# A nanobody against S-adenosylmethionine decarboxylase

The target is the S-adenosylmethionine decarboxylase proenzyme from an unclassified Parcubacteria group bacterium, possibly one domain of it.

Target: MHYGKHLLVEVITKNQKNLSNESFIKKVFEKIIKATKTKKVMPITSYKFPPRSTFQGKISGGLTAFSIISESHLSIHTWPENNYFAFDLFSCKNFNEQQIIKIIKDNFAINQIVYKTIERGMQVNFKNPEPIPERIKNA

Starting nanobody: QVQLQESGGGLVQPGGSLRLSCAASGSDSIFIQMGWYRQAPGKQRELVAAISLKGSTYYADSVKGRFTISRDNAKNTVYLQMNSLKPEDTAVYYCTAFDARTTRLYWGQGTQVTVSS

Predicted complex (target, then binder):
């Protein structure tokens, strides 16, 4: 049984440009949502973390954004101080991974990108759930 | 280590009401969105209602006007007031919370709601 597909993307960018920009990130989310042929059900939610003080000075805060779409959700968390972000797309429907990756490449100055797709389908009896066997917990 | 604890499910006659509650725990968590999904036997899980930290709400068309979502940000608790319940509302209801710090969507264990004459 197959309950969904999870695309995990990690990006090292060439610079910090747009990694703390809420409106830019939301526009990228809109493009991705359109590509999944779904609709968002509420405004994209985001949180901009304040700068942190350290012994060496202030470190820029990142941004987390999250969107529920009709049969999916997607999220991003950025670390501008590392020129880095992690993006997740989970969907109960199939989607074209290469199209999503192209949108990311078109909207960010990419230094390095890695991604992976995980199929989600638990072999659990939902009527009579049982504990997961020990050997499966660590696989 | 986020934990979600649902309460308030049970058996009710059609036309009745129930109020679900879900408390989310986490020492540094920022739950920017909380919500409720439901799953009836043999059906896919569906989003029922969601509420953001800033108060934006969503309701599935099947529950609009009957269900009201709210949250207490100080307690990290989300509520679902379910009025005018119908047999088709029978399902396991799952609380969800999205934590901006971990970038994860957390799920509760579910609470059964049964609407039967």
């Amino acid at each position: 049984m197959h309950y969904g597909k999870h695309l995990l993307v990690e990006v090292i960018t060439k610079n910090q440009k747009n990694l703390s920009n809420e409106s830019f990130i939301k526009k990228v989310f809109e493009k991705i949502i359109k590509a999944t042929k779904t609709k968002k059900v509420m405004p994209i939610t985001s949180y901009k973390f304040p700068p942190r003080s350290t012994f060496q000075g202030k470190i820029s805060g990142g941004l987390t954004a999250f969107s529920i779409i009709s049969e999916s959700h997607l999220s991003i968390h950025t670390w501008p101080e590392n020129n880095y972000f992690a993006f997740d797309l989970f969907s109960c429907k199939n989607f074209n991974e290469q199209q999503i990756i192209k949108i990311i490449k078109d909207n960010f100055a990419i230094n390095q990108i890695v991604y992976k797709t995980i199929e989600r389908g638990m072999q659990v009896n939902f009527k009579n759930p049982e504990p997961i066997p020990e050997r499966i917990k660590n696989a | 280590q986020v934990q979600l604890q649902e309460s308030g499910g049970g058996l009710v006659q059609p036309g009745g009401s129930l109020r679900l509650s879900c408390a989310a725990s986490g020492s540094d968590s920022i739950f920017i969105q909380m919500g409720w999904y439901r799953q009836a036997p043999g059906k896919q899980r569906e989003l029922v209602a969601a509420i953001s930290l800033k108060g934006s709400t969503y309701y599935a068309d099947s529950v609009k006007g009957r269900f009201t979502i709210s949250r207490d940000n100080a307690k990290n608790t989300v509520y679902l007031q379910m009025n005018s319940l119908k047999p088709e509302d029978t399902a396991v209801y799952y609380c969800t919370a999205f934590d901006a710090r971990t970038t994860r969507l957390y799920w509760g264990q579910g609470t059964q709601v049964t609407v039967s004459s």

Numbering is sequential along each chain and follows no antibody scheme. All structures and binding effects here are computed estimates that await experimental confirmation.

The nanobody lies against the target's strands and adjoining loops. In CDR1, I30 and I32 rest on target Y47, while Q33 packs on target M42, F66 and I68 and hydrogen-bonds to T45. In CDR2, Y58 covers target V41 and M42. CDR3 places F98 on target T64, F66 and S75, and T103 against H77.

Each design edits the baseline, the best design so far. Edits are dropped unless the design becomes the new baseline.

## The loops across the target's strands

For the I30F/Q33Y/T57L variant, predicted binding strength shrinks sharply. No reliable pose emerges. Aromatic rings replace I30, on target Y47, and Q33, beside target M42 and F66, while T57 only grazed M42. Crowding is plausible, but no single edit can be blamed.

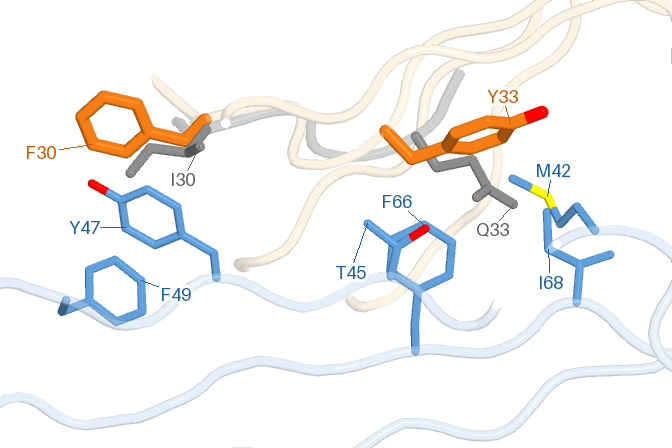
Q33Y and I30F near target M42, Y47, F66 and I68, with old side chains gray, new ones orange and target residues blue. Only one of the repeated predictions is pictured each time, with dashes for its possible hydrogen bonds; a bond that most other predictions lack is treated as absent in the text.

If S52G/Y58D/R101S is engineered into the binder, the target is expected to find it a far looser partner. Its position becomes uncertain. The edits remove the Y58 ring from target V41 and M42 and the long R101 chain from target F49, and loosen CDR2 with a glycine. Aspartate probably suits the nonpolar V41/M42 surface poorly.

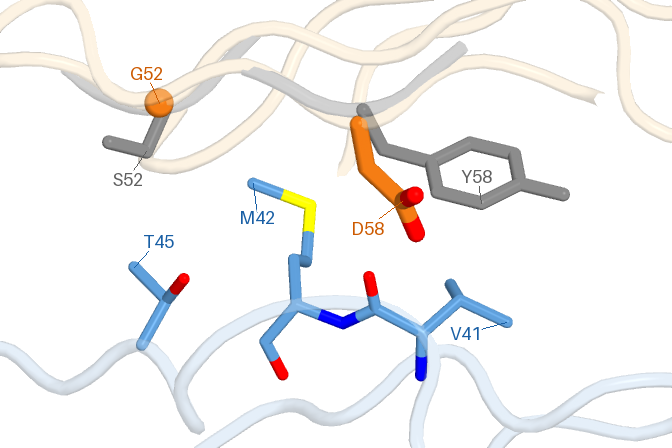
Y58D and S52G laid onto the baseline pose, near target V41, M42 and T45.

The T103Q variant is predicted to bind more strongly than the baseline. Threonine in CDR3 packed on and hydrogen-bonded to target H77. With a shift in pose, glutamine packs on target I76 and H77 and hydrogen-bonds to S75 and the backbones of S75 and A86. Its longer amide side chain apparently reaches polar groups that threonine cannot. T103Q enters the baseline.

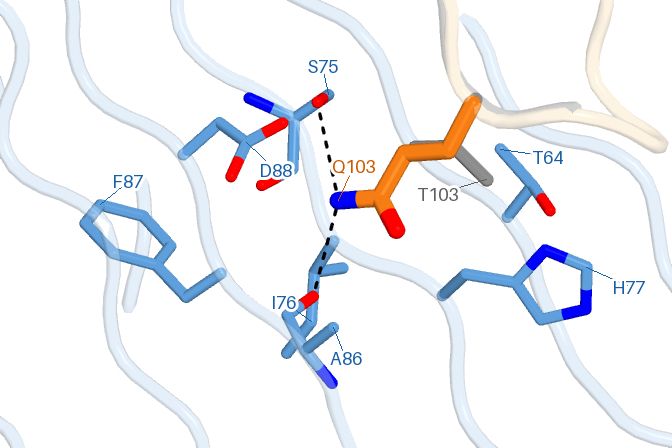
T103Q among target S75, I76, H77 and A86.

## CDR2 beside target M42

S52L/S56D is expected to make a looser binder than the baseline. Leucine turns a glancing contact into packing on target M42 and T45, and binder A50 also meets M42, but D56 only brushes it. Meanwhile binder Q33 loses its M42 packing and T45 hydrogen bond, suggesting that the new contacts come at its expense.

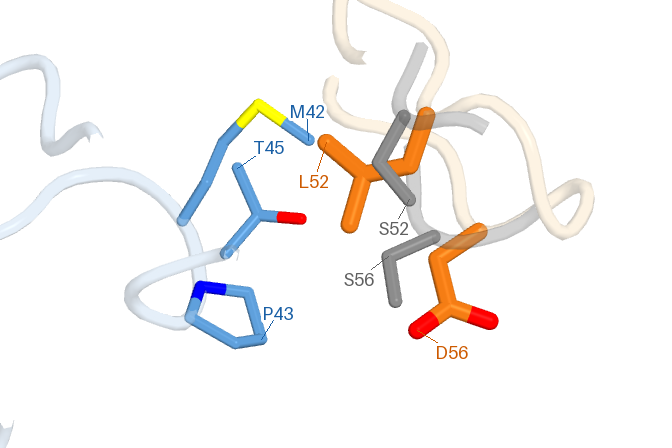
S52L and S56D beside target M42, P43 and T45.

Against the target, I51L/S52L is predicted to perform far worse than the baseline. Both original CDR2 residues touched target M42 only lightly, and the variant has no dependable pose. Changing adjacent side chains might disturb the loop, but the contacts do not explain so large a loss.

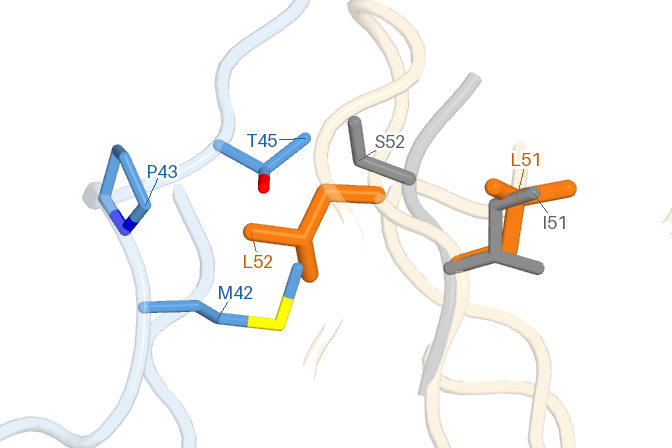
S52L and I51L laid onto the baseline pose, near target M42, P43 and T45.

For I51L/S52L/S56D, computed binding strength again falls steeply. Adding aspartate at the edge of target M42 and P43 does not restore a credible pose to the leucine pair, at least in this baseline.

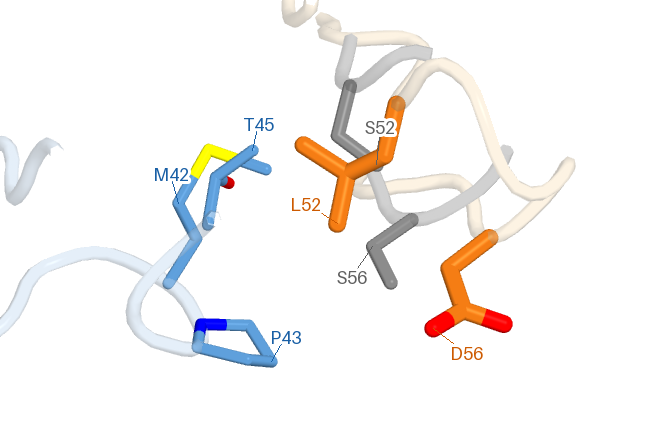
S52L and S56D near target M42, P43 and T45.

## Around target F49 and F66

With R101N, the target is expected to find the nanobody a looser partner. In the baseline, this CDR3 arginine just grazes target F49 and H77. Asparagine packs on F49, and the pose shifts. The closer contact brings no net benefit, and the contacts leave it unclear whether the shift or the lost charge matters.

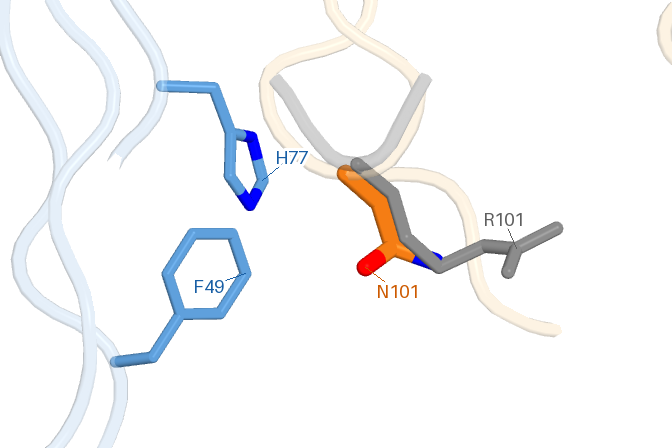
R101N beside target F49 and H77.

Q33F/S52L is predicted to show stronger binding than the baseline. F33 gives up glutamine's hydrogen bond to target T45 but packs on I68 as well as M42 and F66. L52 packs on target M42 and T45, and binder A50 joins in on M42.

A phenyl ring suits this hydrophobic patch. It may also accommodate L52, which fared poorly in every design retaining Q33, though neither edit is tested alone. Both enter the baseline.

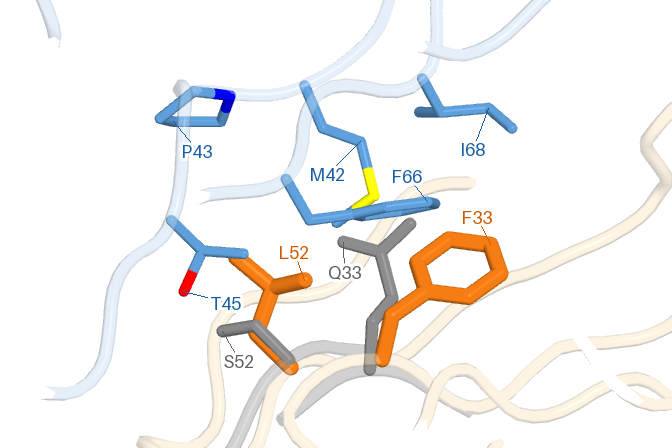
Q33F and S52L against target M42, T45, F66 and I68.

## The nonpolar surface from target V41 to F49

Y58I/R101N/R104Y is predicted to make a much looser binder. The model cannot place it with confidence. Isoleucine keeps position 58 hydrophobic but lacks the flat ring that covered target V41 and M42. R101N was already unfavorable alone, and R104 only skimmed target I132, so the causes remain entangled.

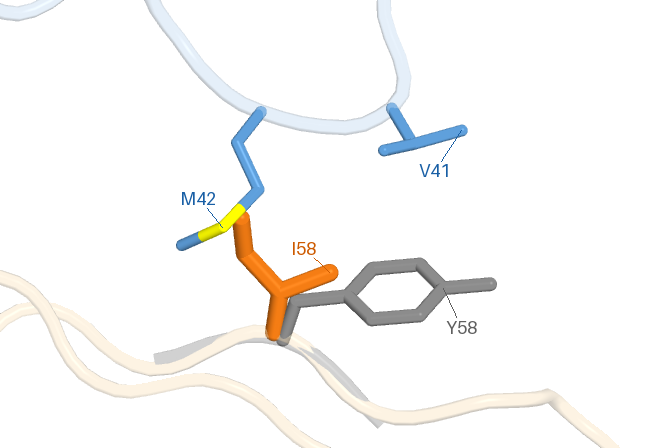
Y58I laid onto the baseline pose, beside target V41 and M42.

Against the target, L52Y/L53K/Y58H is predicted to fare far worse than the baseline. No convincing pose remains. Position 52 gains bulk against target M42 and T45, a charge replaces the leucine on target Y47, and a smaller, more polar ring replaces Y58. Any of these could upset CDR2's packing.

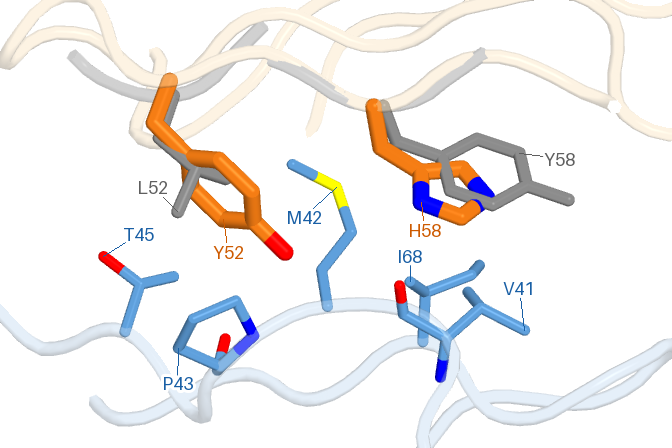
L52Y and Y58H laid onto the baseline pose, near target V41, M42 and T45.

For I32L/F98Y/R101Y, modelled binding strength drops heavily. The pose is unresolved. I32 lay on target T45 and Y47, and F98 on T64, F66 and S75. Altered branching or an added hydroxyl could misfit there, but the new ring at position 101, formerly near target F49, could also be responsible.

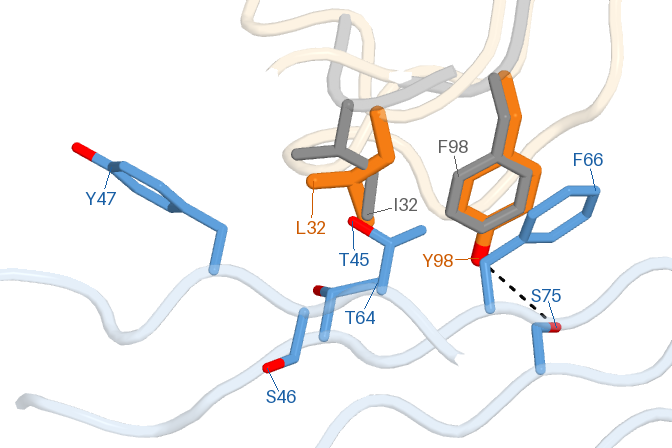
I32L and F98Y near target T45, Y47, T64, F66 and S75.

If I30T/F33L is introduced, the target is expected to find a much looser partner. No trustworthy pose results. I30 packed on target Y47 and F49, and F33 on M42, F66 and I68. Both replacements offer less nonpolar surface, which probably weakens CDR1's hold.

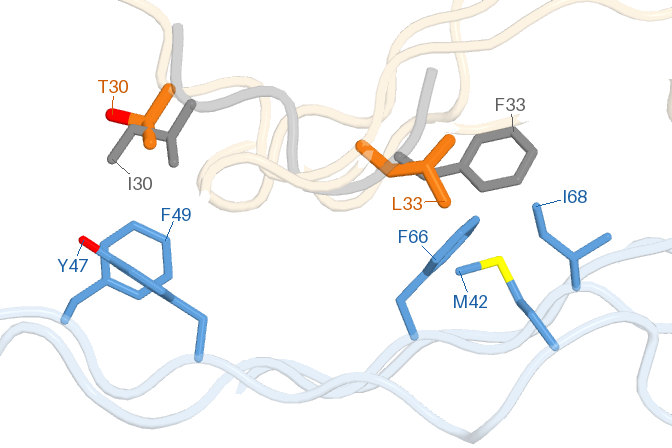
F33L and I30T near target M42, Y47, F49, F66 and I68.

## The rim at target P43 and the site at H77

The I51L/S56D/R104Q variant is expected to bind more strongly than the baseline. D56 packs on target P43, whereas serine only brushed M42. L51 grazes target M42, and Q104 gives up arginine's faint contact with target I132. Binder I30 loses its packing on target F49, and A100 its backbone hydrogen bond to H77.

These small exchanges do not clearly explain the gain. Still, I51L/S52L/S56D, so unfavorable earlier, works alongside F33 and Q104, suggesting strong dependence on context. All three new edits enter the baseline.

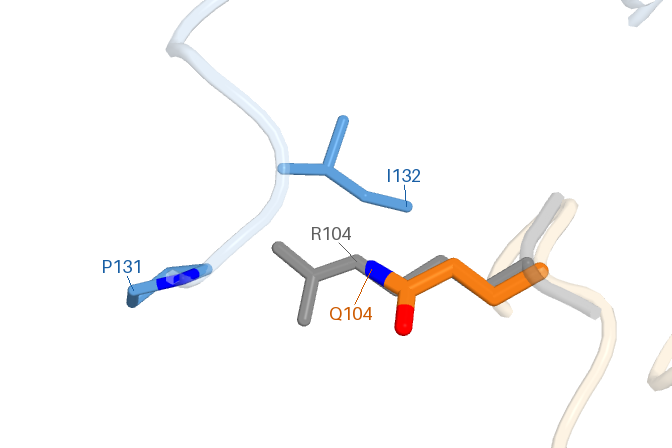
R104Q near target P131 and I132.

D56S/Q103A loosens predicted binding relative to the baseline. Serine retains only light contact with target M42 and P43. Alanine still packs on target H77 but loses I76 and the hydrogen bonds to S75 and A86, although binder A100 regains its bond to H77. The result fits the earlier benefit of Q103, but the reversal at 56 may contribute.

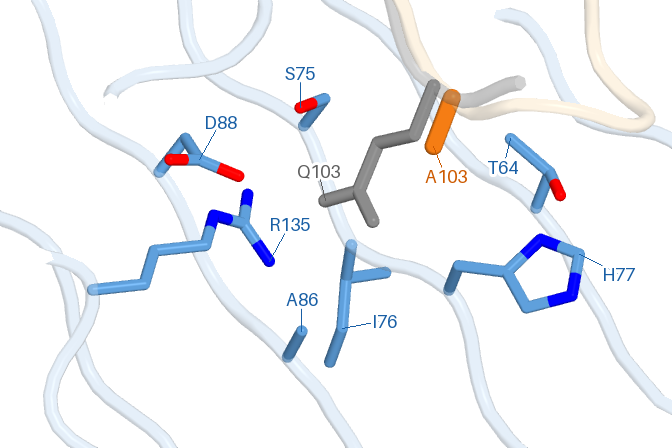
Q103A among target S75, I76, H77 and A86.

## Contacts at target V41, M42 and T64

Against the target, Y58T is predicted to perform far worse than the baseline. Threonine keeps contact with target M42 but loses V41, and a regained backbone hydrogen bond from binder A100 to target H77 does not compensate. This single edit isolates the value of Y58, whose broad ring probably matters because it spans both residues.

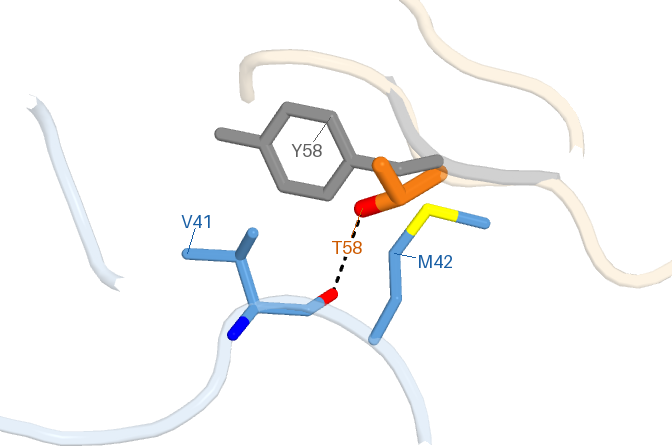
Y58T beside target V41 and M42.

For L52P/Y58N/L105K, predicted binding strength shrinks drastically. No pose is well supported. Proline constrains CDR2 where leucine packed on target M42 and T45, asparagine removes the ring over target V41, and lysine puts a charge where CDR3's L105 rested on target H73. Losing Y58 might be enough by itself.

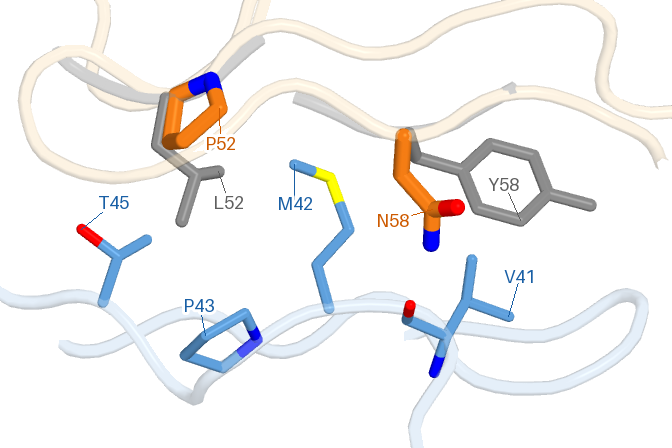
L52P and Y58N laid onto the baseline pose, near target V41, M42 and T45.

With D56K/T57P/A100P, the target is expected to find a far looser partner. The pose is again uncertain. The charge beside target P43 reverses, and prolines restrict both CDR2 and CDR3. A100 packed on target T64 and hydrogen-bonded to it through the backbone, a bond that proline, lacking an amide hydrogen, may disrupt.

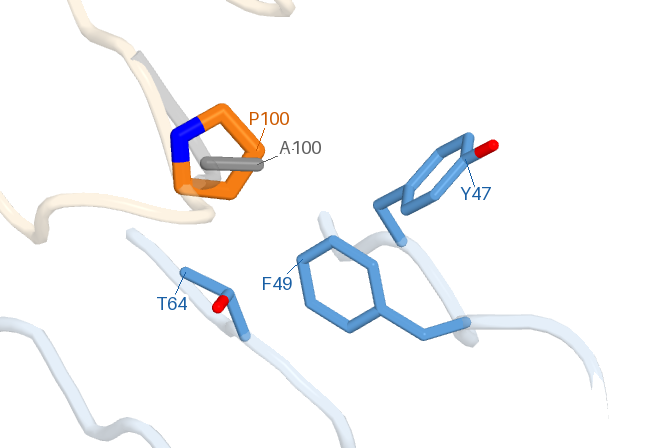
A100P laid onto the baseline pose, near target Y47, F49 and T64.

## The resulting interface

The best design carries Q33F/I51L/S52L/S56D/T103Q/R104Q. It has a confidently modelled interface and is predicted to bind far better than the starting nanobody.

Best design: QVQLQESGGGLVQPGGSLRLSCAASGSDSIFIFMGWYRQAPGKQRELVAALLLKGDTYYADSVKGRFTISRDNAKNTVYLQMNSLKPEDTAVYYCTAFDARTQQLYWGQGTQVTVSS

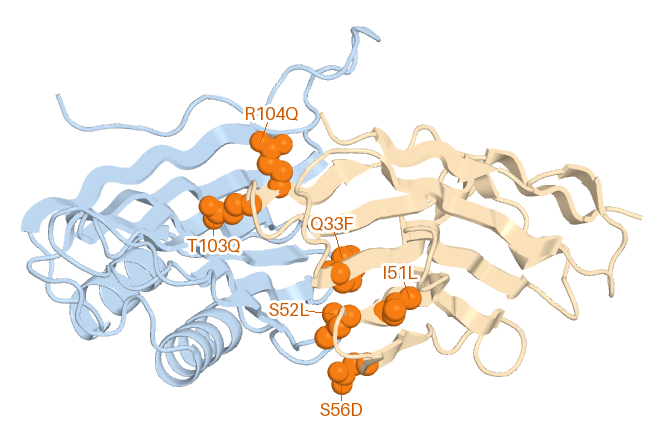
The final complex, with the target pale blue, the binder pale orange and side chains that differ from the start as orange spheres.

The predictions favor broad nonpolar cover around target M42: binder F33 reaching F66 and I68, L52 alongside on T45, and Y58 extending over V41. At target S75, H77 and A86, they favor a long, neutral hydrogen-bonding side chain such as Q103. Single edits directly support Y58 and Q103, and R101 over asparagine. F33, L52, L51, D56 and Q104 are supported only in combination.

The modelled interface also retains binder I30 on target Y47, I32 on T45, F98 on T64, F66 and S75, A100 on T64, and L105 on H73. Framework R45 hydrogen-bonds to target Y3. Binder K54 lies near the like-charged target K26, a possible liability that remains untested.

The predictions argue against shrinking Y58 and against L52 while Q33 remains. With less certainty, since those edits came in groups, they discourage trimming CDR1's hydrophobic side chains, placing charges on nonpolar contacts and adding prolines to the contacting loops.